# Mutating a minibinder against a peptidase C39-like domain

Target, a peptidase C39-like domain-containing protein from Pseudomonadota: MPAVHIDHHVTHITQQDMHYCWACAFAMMKGKRSWSEALDLARRVPTASRNAENGSLLRPELAARSLYLHARGASLVSPTGIAASLERGPVSIFGSYRLADRMFKHVMVLSLMQGETDSPSTLQIGVDDPWATGARWIGTWTDFCGPGKTLLRPAWVVSR

Starting design, an 85-residue minibinder: MSAFDEDDELNRRQSTAEFWVEVFEEYPDLDDHPTRQILRFLGRALRKKPDRRLLRRLEEAAKNQKNPDLVRMARRVVREGRAAL

Structure prediction before any mutation:
């Protein structure tokens, strides 16, 4: 599947609480448009999947299932694998993300992939980061994944 | 220690006020919105479990912020945390 032309339109939702990136990501995947709708979604998620003190997500697979989303554990991601997931809709990638010279547990939503999956340095992707206030980030797969990039270590891929 | 155990440690660290004070100290040029989120979390965490040492560190780090609204917000977090000691 070398050629891919996928562009799901999501409304960017900026998180207003640092522990709720997951709620914004899932809300964007389900076509929601606002922080308050992300909070509404979060209230429907089993409390057993969440940190009791701050509401952060401990069990992405349980939360995803409760929202009729599909979660798979992933220690690596590939253009081909993500393209297959993107066929069903926007995709959330949970993992360790770069924060300057540190890393933190976070989630971002991929919704665009255009180009050839066997050419990651030119494969265009579109990413909505709940921590950002702007439009979807557009870059290449190689700009996004790997050592010294944005996504350092994937853990879960969530699809529709 | 497995890679999974290292992920659990990061999750625990990331839930603490100390971790986010360190981020605030080290990255004064983060974008304003992420910085506001850090300060909102710190405000809640340090009112609930005040820590004199972390409040002093936060106060010093606030001096490195360029945006005066963020300086003001950090000072409010410190003042409210000290009131809870």
């Amino acid at each position: 599947m070398p050629a891919v032309h996928i562009d799901h339109h999501v409304t960017h939702i900026t998180q207003q609480d640092m522990h709720y990136c997951w709620a914004c990501a899932f809300a964007m995947m389900k076509g929601k448009r606002s922080w308050s709708e992300a909070l509404d979604l979060a209230r429907r998620v089993p409390t057993a999947s969440r940190n009791a003190e701050n509401g952060s997500l401990l069990r992405p697979e349980l939360a995803a299932r409760s929202l009729y989303l599909h979660a798979r554990g992933a220690s690596l991601v590939s253009p081909t694998g993500i393209a297959a997931s993107l066929e069903r809709g926007p995709v959330s990638i949970f993992g360790s993300y770069r924060l300057a010279d540190r890393m933190f547990k976070h989630v971002m939503v991929l919704s665009l992939m255009q180009g050839e999956t066997d050419s990651p340095s030119t494969l265009q992707i579109g990413v909505d980061d709940p921590w950002a206030t702007g439009a979807r980030w557009i870059g290449t797969w190689t700009d996004f994944c790997g050592p010294g990039k944005t996504l350092l270590r994937p853990a879960w891929v969530v699809s529709r | 220690m497995s890679a999974f155990d290292e992920d659990d440690e990061l999750n625990r660290r990331q839930s603490t006020a100390e971790f986010w004070v360190e981020v605030f100290e080290e990255y004064p040029d983060l974008d304003d919105h992420p910085t506001r989120q850090i300060l909102r979390f710190l405000g809640r965490a340090l009112r609930k479990k005040p820590d004199r040492r972390l409040l002093r560190r936060l106060e010093e780090a606030a001096k490195n912020q360029k945006n005066p609204d963020l300086v003001r917000m950090a000072r409010r977090v410190v003042r409210e945390g000290r009131a809870a000691l």

All structures and binding effects described here are model predictions, not experimental findings.

The site spans strands and loops of the target. Binder helix 1 lies along target M103, F104 and K105. Helix 2 and the following loop face target M18, L99, A100 and R102, while helix 3 meets target Q15, D17, M18, H19, W131 and T133. Each trial mutates the working design, the best so far, and is compared with it.

## Trial 1: H33A

H33A leaves predicted binding about the same. In binder helix 3, H33 packs against target T14 and T133 and hydrogen-bonds to the backbone of target Q15. Alanine keeps only the T133 contact, suggesting that the histidine's other interactions add little. The working design retains H33.

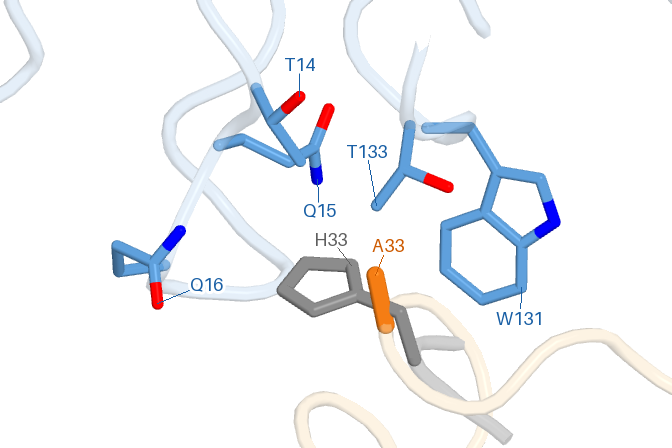
H33A beside target T14, Q15, Q16, W131 and T133, with the old side chain gray, the new one orange and target residues blue. Here and below, any dashes link polar atoms that lie close in one sampled model; only those that persist from model to model count as bonds in the text.

## Trial 2: Q37H

Q37H is expected to be a weaker binder. Q37, in binder helix 3, hydrogen-bonds to target W131 and to both the backbone and side chain of target Q15, and packs against target M18. Histidine keeps the backbone bond and rests against target Q15, Q16 and W131, but loses the other bonds and the M18 contact. A flexible amide probably satisfies these polar partners better than a rigid ring, so Q37 stays.

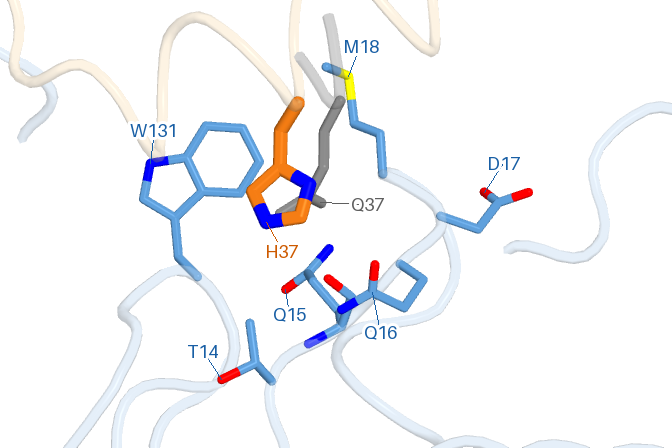
Q37H with target T14, Q15, Q16, D17, M18 and W131.

## Trial 3: Y27I

Y27I comes out ahead in the prediction. From the loop after binder helix 2, tyrosine lies against target A100 and R102, whereas isoleucine lies against target L99 and A100. A compact, branched aliphatic side chain may fit this small nonpolar patch more comfortably than an aromatic ring. Y27I enters the working design.

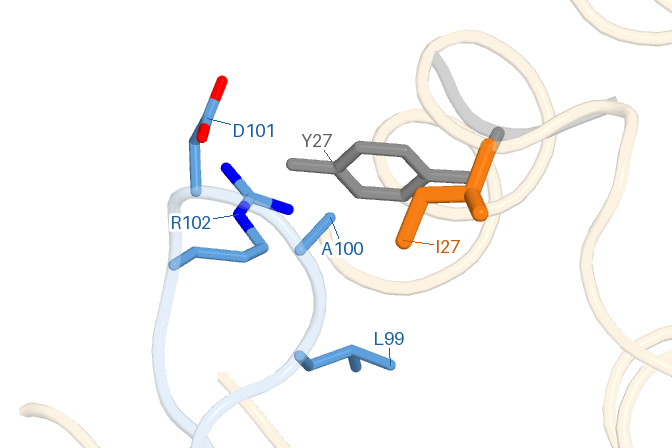
Y27I with target L99, A100, D101 and R102.

## Trial 4: I27W

For I27W, the predicted effect is negative. Tryptophan keeps the loop's contacts with target L99 and A100, reaches target R102 and F104, and hydrogen-bonds to the A100 backbone. Nearby, binder F19, W20 and V23 pick up target F104, while V23 leaves target L99. The bulky ring seems to rearrange the packing of helix 2 at a cost that the added contacts do not repay. I27 stays.

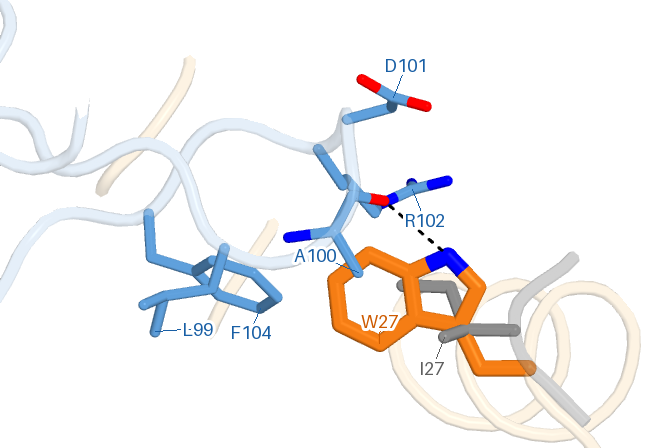
I27W with target L99, A100, D101, R102 and F104.

## Trial 5: I38T

I38T is predicted to impair binding severely. I38, in binder helix 3, packs against target M18 and W131. Threonine only grazes them, and the binder shifts on the target. Threonine is also branched, but it is shorter and carries a hydroxyl, so it probably cannot supply the nonpolar surface these residues need. The mutation is dropped.

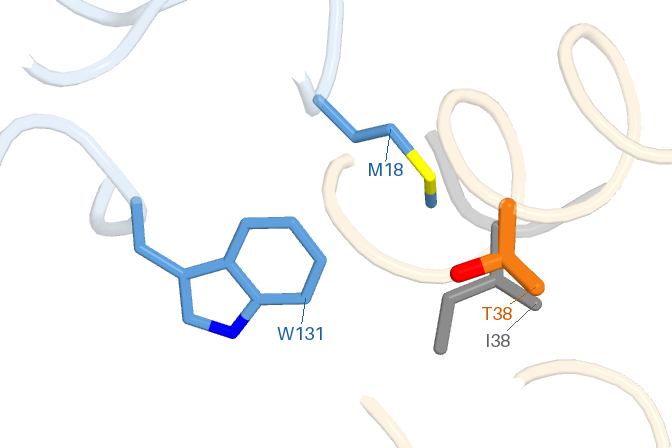
I38T with target M18 and W131.

## Trial 6: W20V

W20V falls far behind in the prediction. In the working design, W20 extends from binder helix 2 to target M18, L99 and W131. With valine, the binder cannot be placed reliably, so there are no new contacts to interpret. The broad indole likely bridges hydrophobic residues that valine is too short to span. W20 is kept.

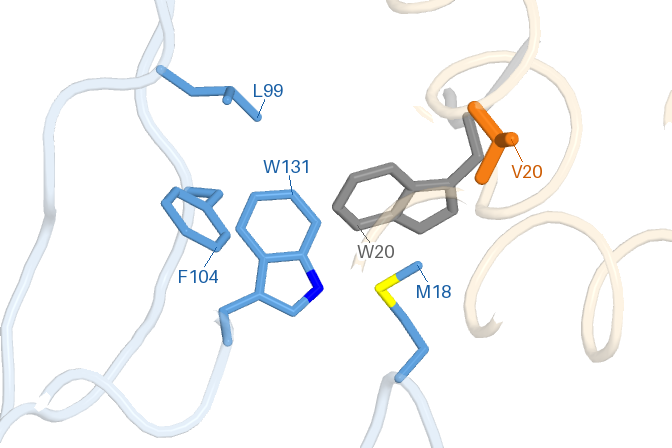
W20V, laid onto the earlier design's pose, with target M18, L99, F104 and W131.

## Trial 7: H33N

With H33N, predicted binding is essentially unchanged. Asparagine could offer a hydrogen bond from helix 3, yet like alanine it only touches target T133, giving up target T14 and the bond to the target Q15 backbone. Both replacements suggest that this position is tolerant. H33 remains.

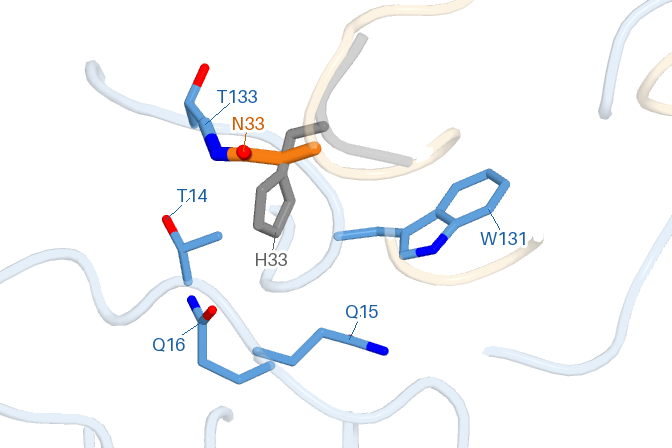
H33N with target T14, Q15, Q16, W131 and T133.

## Trial 8: F19V

F19V is expected to bind more weakly. F19, in binder helix 2, packs against target R102, while valine meets target F104 instead. Binder E6 also loses its salt bridge to target R153, binder V23 leaves target L99, and binder E26 comes near the like-charged target D101. An aromatic face suits arginine's flat, charged group, and losing it may unsettle the surrounding interface. F19 is retained.

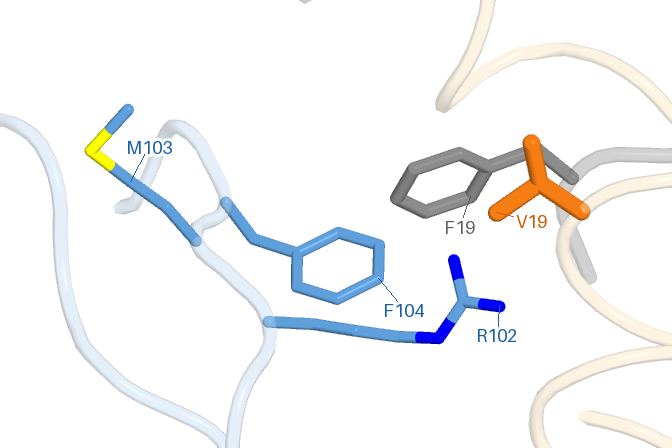
F19V with target R102, M103 and F104.

## Trial 9: L30Y

L30Y has a roughly neutral predicted effect. L30, in the binder loop before helix 3, only brushes target L99 and W131. Tyrosine packs against L99 and hydrogen-bonds to W131, but binder I27 loses its hold on target L99 and A100. The gain and loss may cancel, and the working design keeps L30.

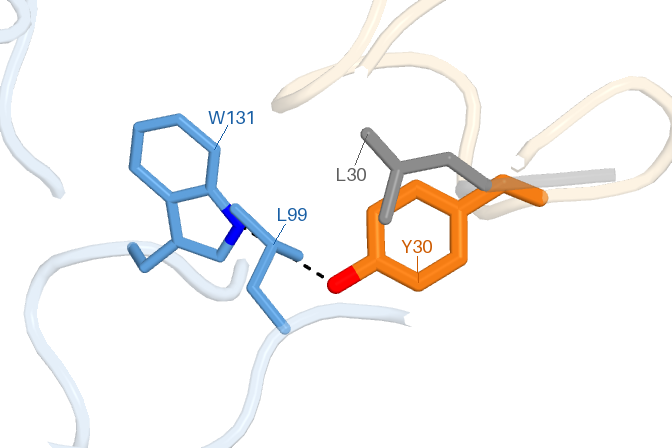
L30Y with target L99 and W131.

## Trial 10: F19D

The predicted effect of F19D is strongly negative. The helix 2 ring no longer covers target R102, and aspartate finds no stable partner despite its opposite charge. The binder shifts, and its L10 loses target F104. Together with valine, this suggests that the position needs a broad packing surface, for which a short acid is a poor substitute. F19 stays.

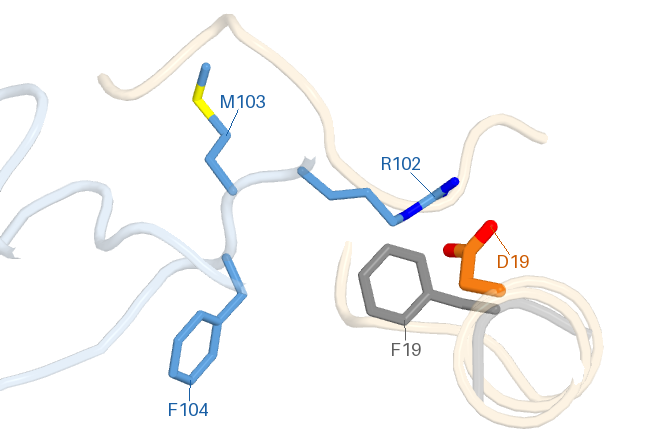
F19D with target R102, M103 and F104.

## Trial 11: F41D

F41D is expected to be a much weaker binder. F41, in binder helix 3, rests on target M18 and H19, and the aspartate variant has no dependable modelled placement. The mutation probably removes important nonpolar packing while putting a negative charge near target D17. It is not carried forward.

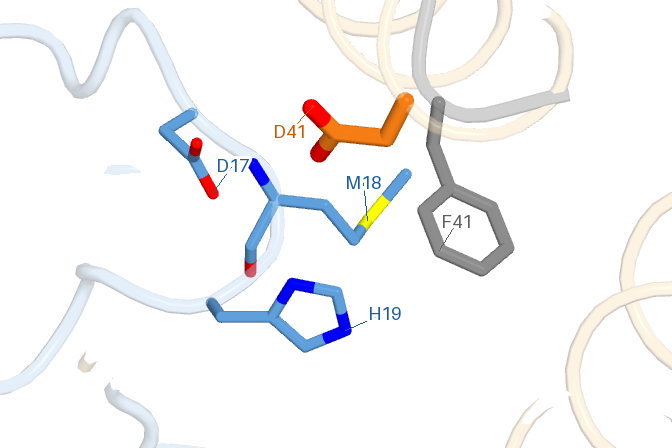
F41D, laid onto the earlier design's pose, with target D17, M18 and H19.

## Trial 12: E26Q

E26Q comes out about level in the prediction. The salt bridge from binder helix 2 to target R102 becomes a hydrogen bond to the same residue. A neutral amide appears sufficient, perhaps because binder E22 already offers that arginine a negative charge. E26 is kept.

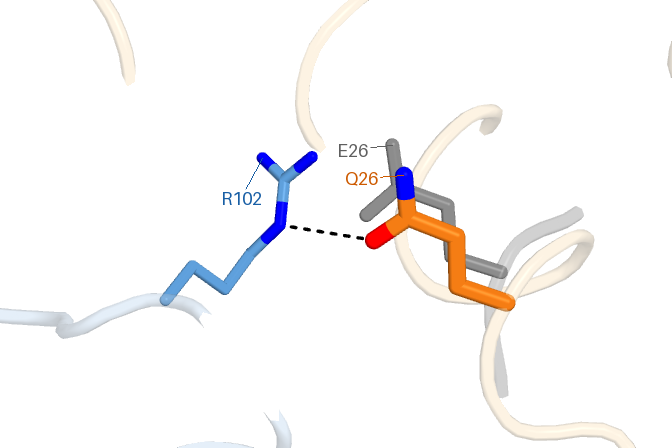
E26Q with target R102.

## Trial 13: R44K

R44K makes little difference to predicted binding. Both arginine and lysine form a salt bridge from binder helix 3 to target D17, so either long, basic side chain seems adequate. The working design retains R44.

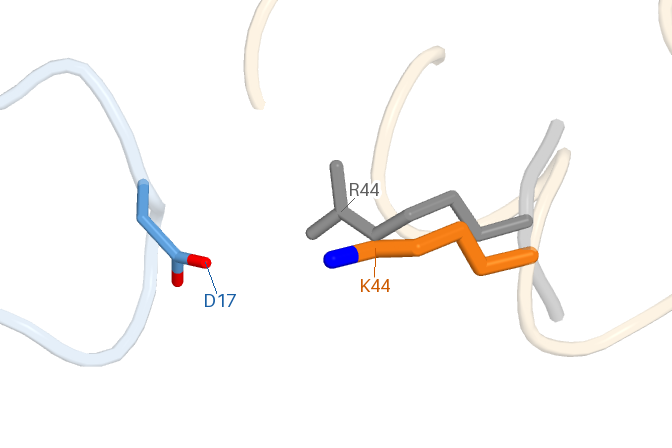
R44K with target D17.

## Trial 14: I27V

Predicted binding holds steady with I27V. The shorter loop residue keeps target A100 but no longer reaches target L99. Isoleucine's advantage over tyrosine and tryptophan therefore seems to come from its compact aliphatic shape more than from the L99 contact itself. I27 stays.

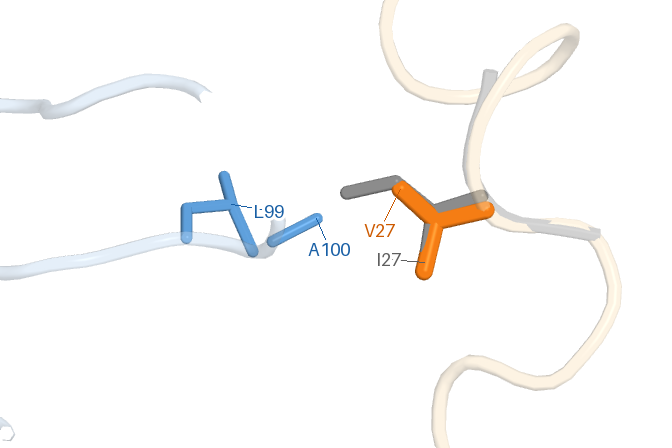
I27V with target L99 and A100.

## Trial 15: P34K

P34K is predicted to improve binding. Near the start of binder helix 3, both proline and lysine pack against target W131, and binder W20 loses its own W131 contact in the variant. These contacts do not explain the gain. Lysine's long chain and positive charge can suit an indole ring, and removing proline may relax the backbone, but both ideas are conjecture. P34K joins Y27I in the working design.

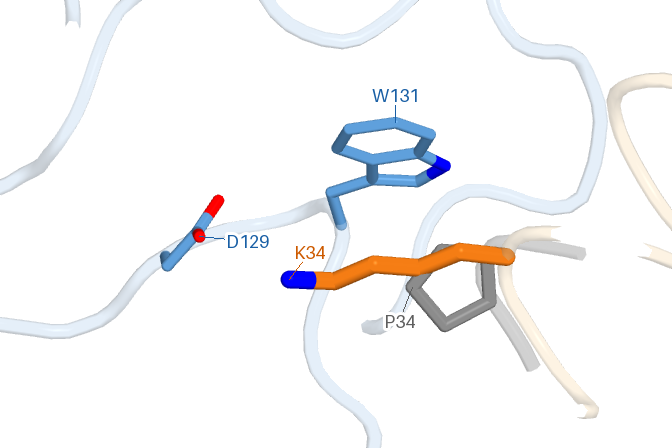
P34K with target D129 and W131.

## Trial 16: D7Q

D7Q is expected to be a stronger binder. D7, in binder helix 1, forms salt bridges with target K105 and R153 in the starting design, but in the working design it merely touches K105. Glutamine hydrogen-bonds to target S96 and the backbone of target G95, and packs against G95 and target A155.

Binder M1 also gains a backbone hydrogen bond to target R153, and binder A3 settles against target R153 and A155, although binder W20 leaves target L99. The longer, neutral amide can both donate and accept hydrogen bonds, and it likely seats the start of helix 1 against the target's strands. D7Q is carried forward.

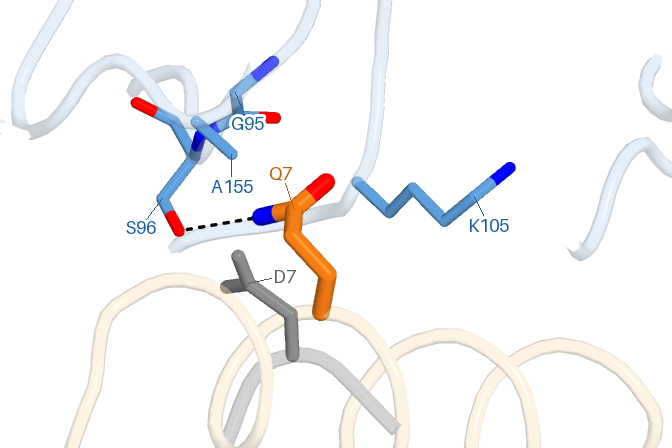
D7Q with target G95, S96, K105 and A155.

## Trial 17: E22D

E22D neither helps nor hurts appreciably in the prediction. The shorter acid still forms a salt bridge from binder helix 2 to target R102, whose flexible side chain can presumably accommodate either length. E22 remains.

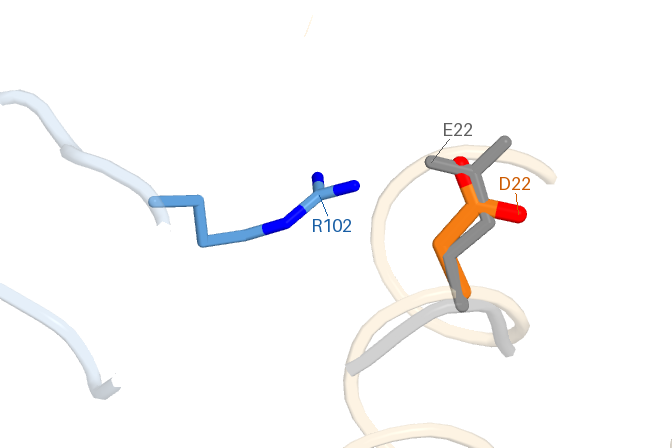
E22D with target R102.

## Trial 18: F4I

F4I is expected to bind about as well as the working design. F4, in binder helix 1, packs against target G73, A155 and W156, while isoleucine keeps only W156. The ring's wider reach apparently adds little here. F4 is kept.

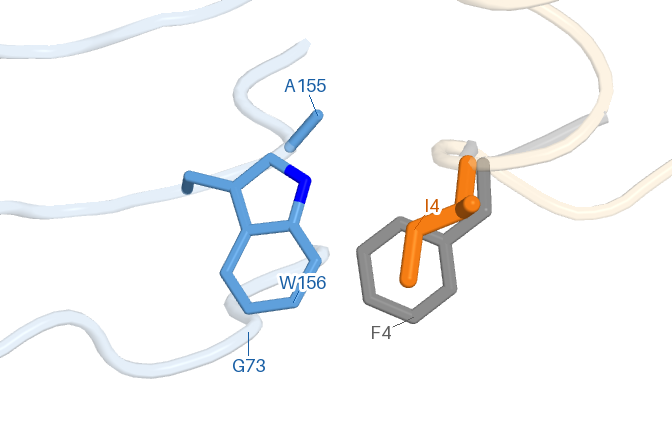
F4I with target G73, A155 and W156.

## The final design

The best design overall is D7Q+Y27I+P34K: MSAFDEQDELNRRQSTAEFWVEVFEEIPDLDDHKTRQILRFLGRALRKKPDRRLLRRLEEAAKNQKNPDLVRMARRVVREGRAAL

It comes out far ahead of the starting design in the prediction, and its interface is modelled with confidence.

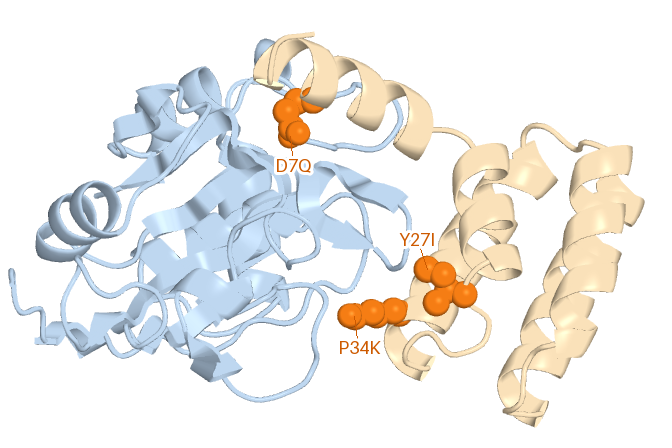
The whole final complex, with the target pale blue, the binder pale orange and the side chains that differ from the start as orange spheres.

## What this target wants from a binder

The predictions favor substantial hydrophobic side chains around target M18, H19 and W131, supplied by binder W20, I38 and F41. They also favor the ring of binder F19 against target R102. Smaller or polar replacements at these positions are predicted to impair binding, often severely.

Glutamine is favored at binder position 37, bonding to target Q15 and W131, and at position 7, bonding to target G95 and S96. Binder position 27 prefers isoleucine or valine beside target A100. Lysine is favored over proline at binder position 34, for reasons that remain uncertain.

There is more latitude at binder positions 4, 30 and 33. The polar contacts from binder positions 22 and 26 to target R102, and from position 44 to target D17, each tolerate a conservative swap. The predictions argue against aromatic bulk at binder position 27, histidine at 37, and trading the packing at 19 or 41 for a short acid, even when an opposite charge is close by.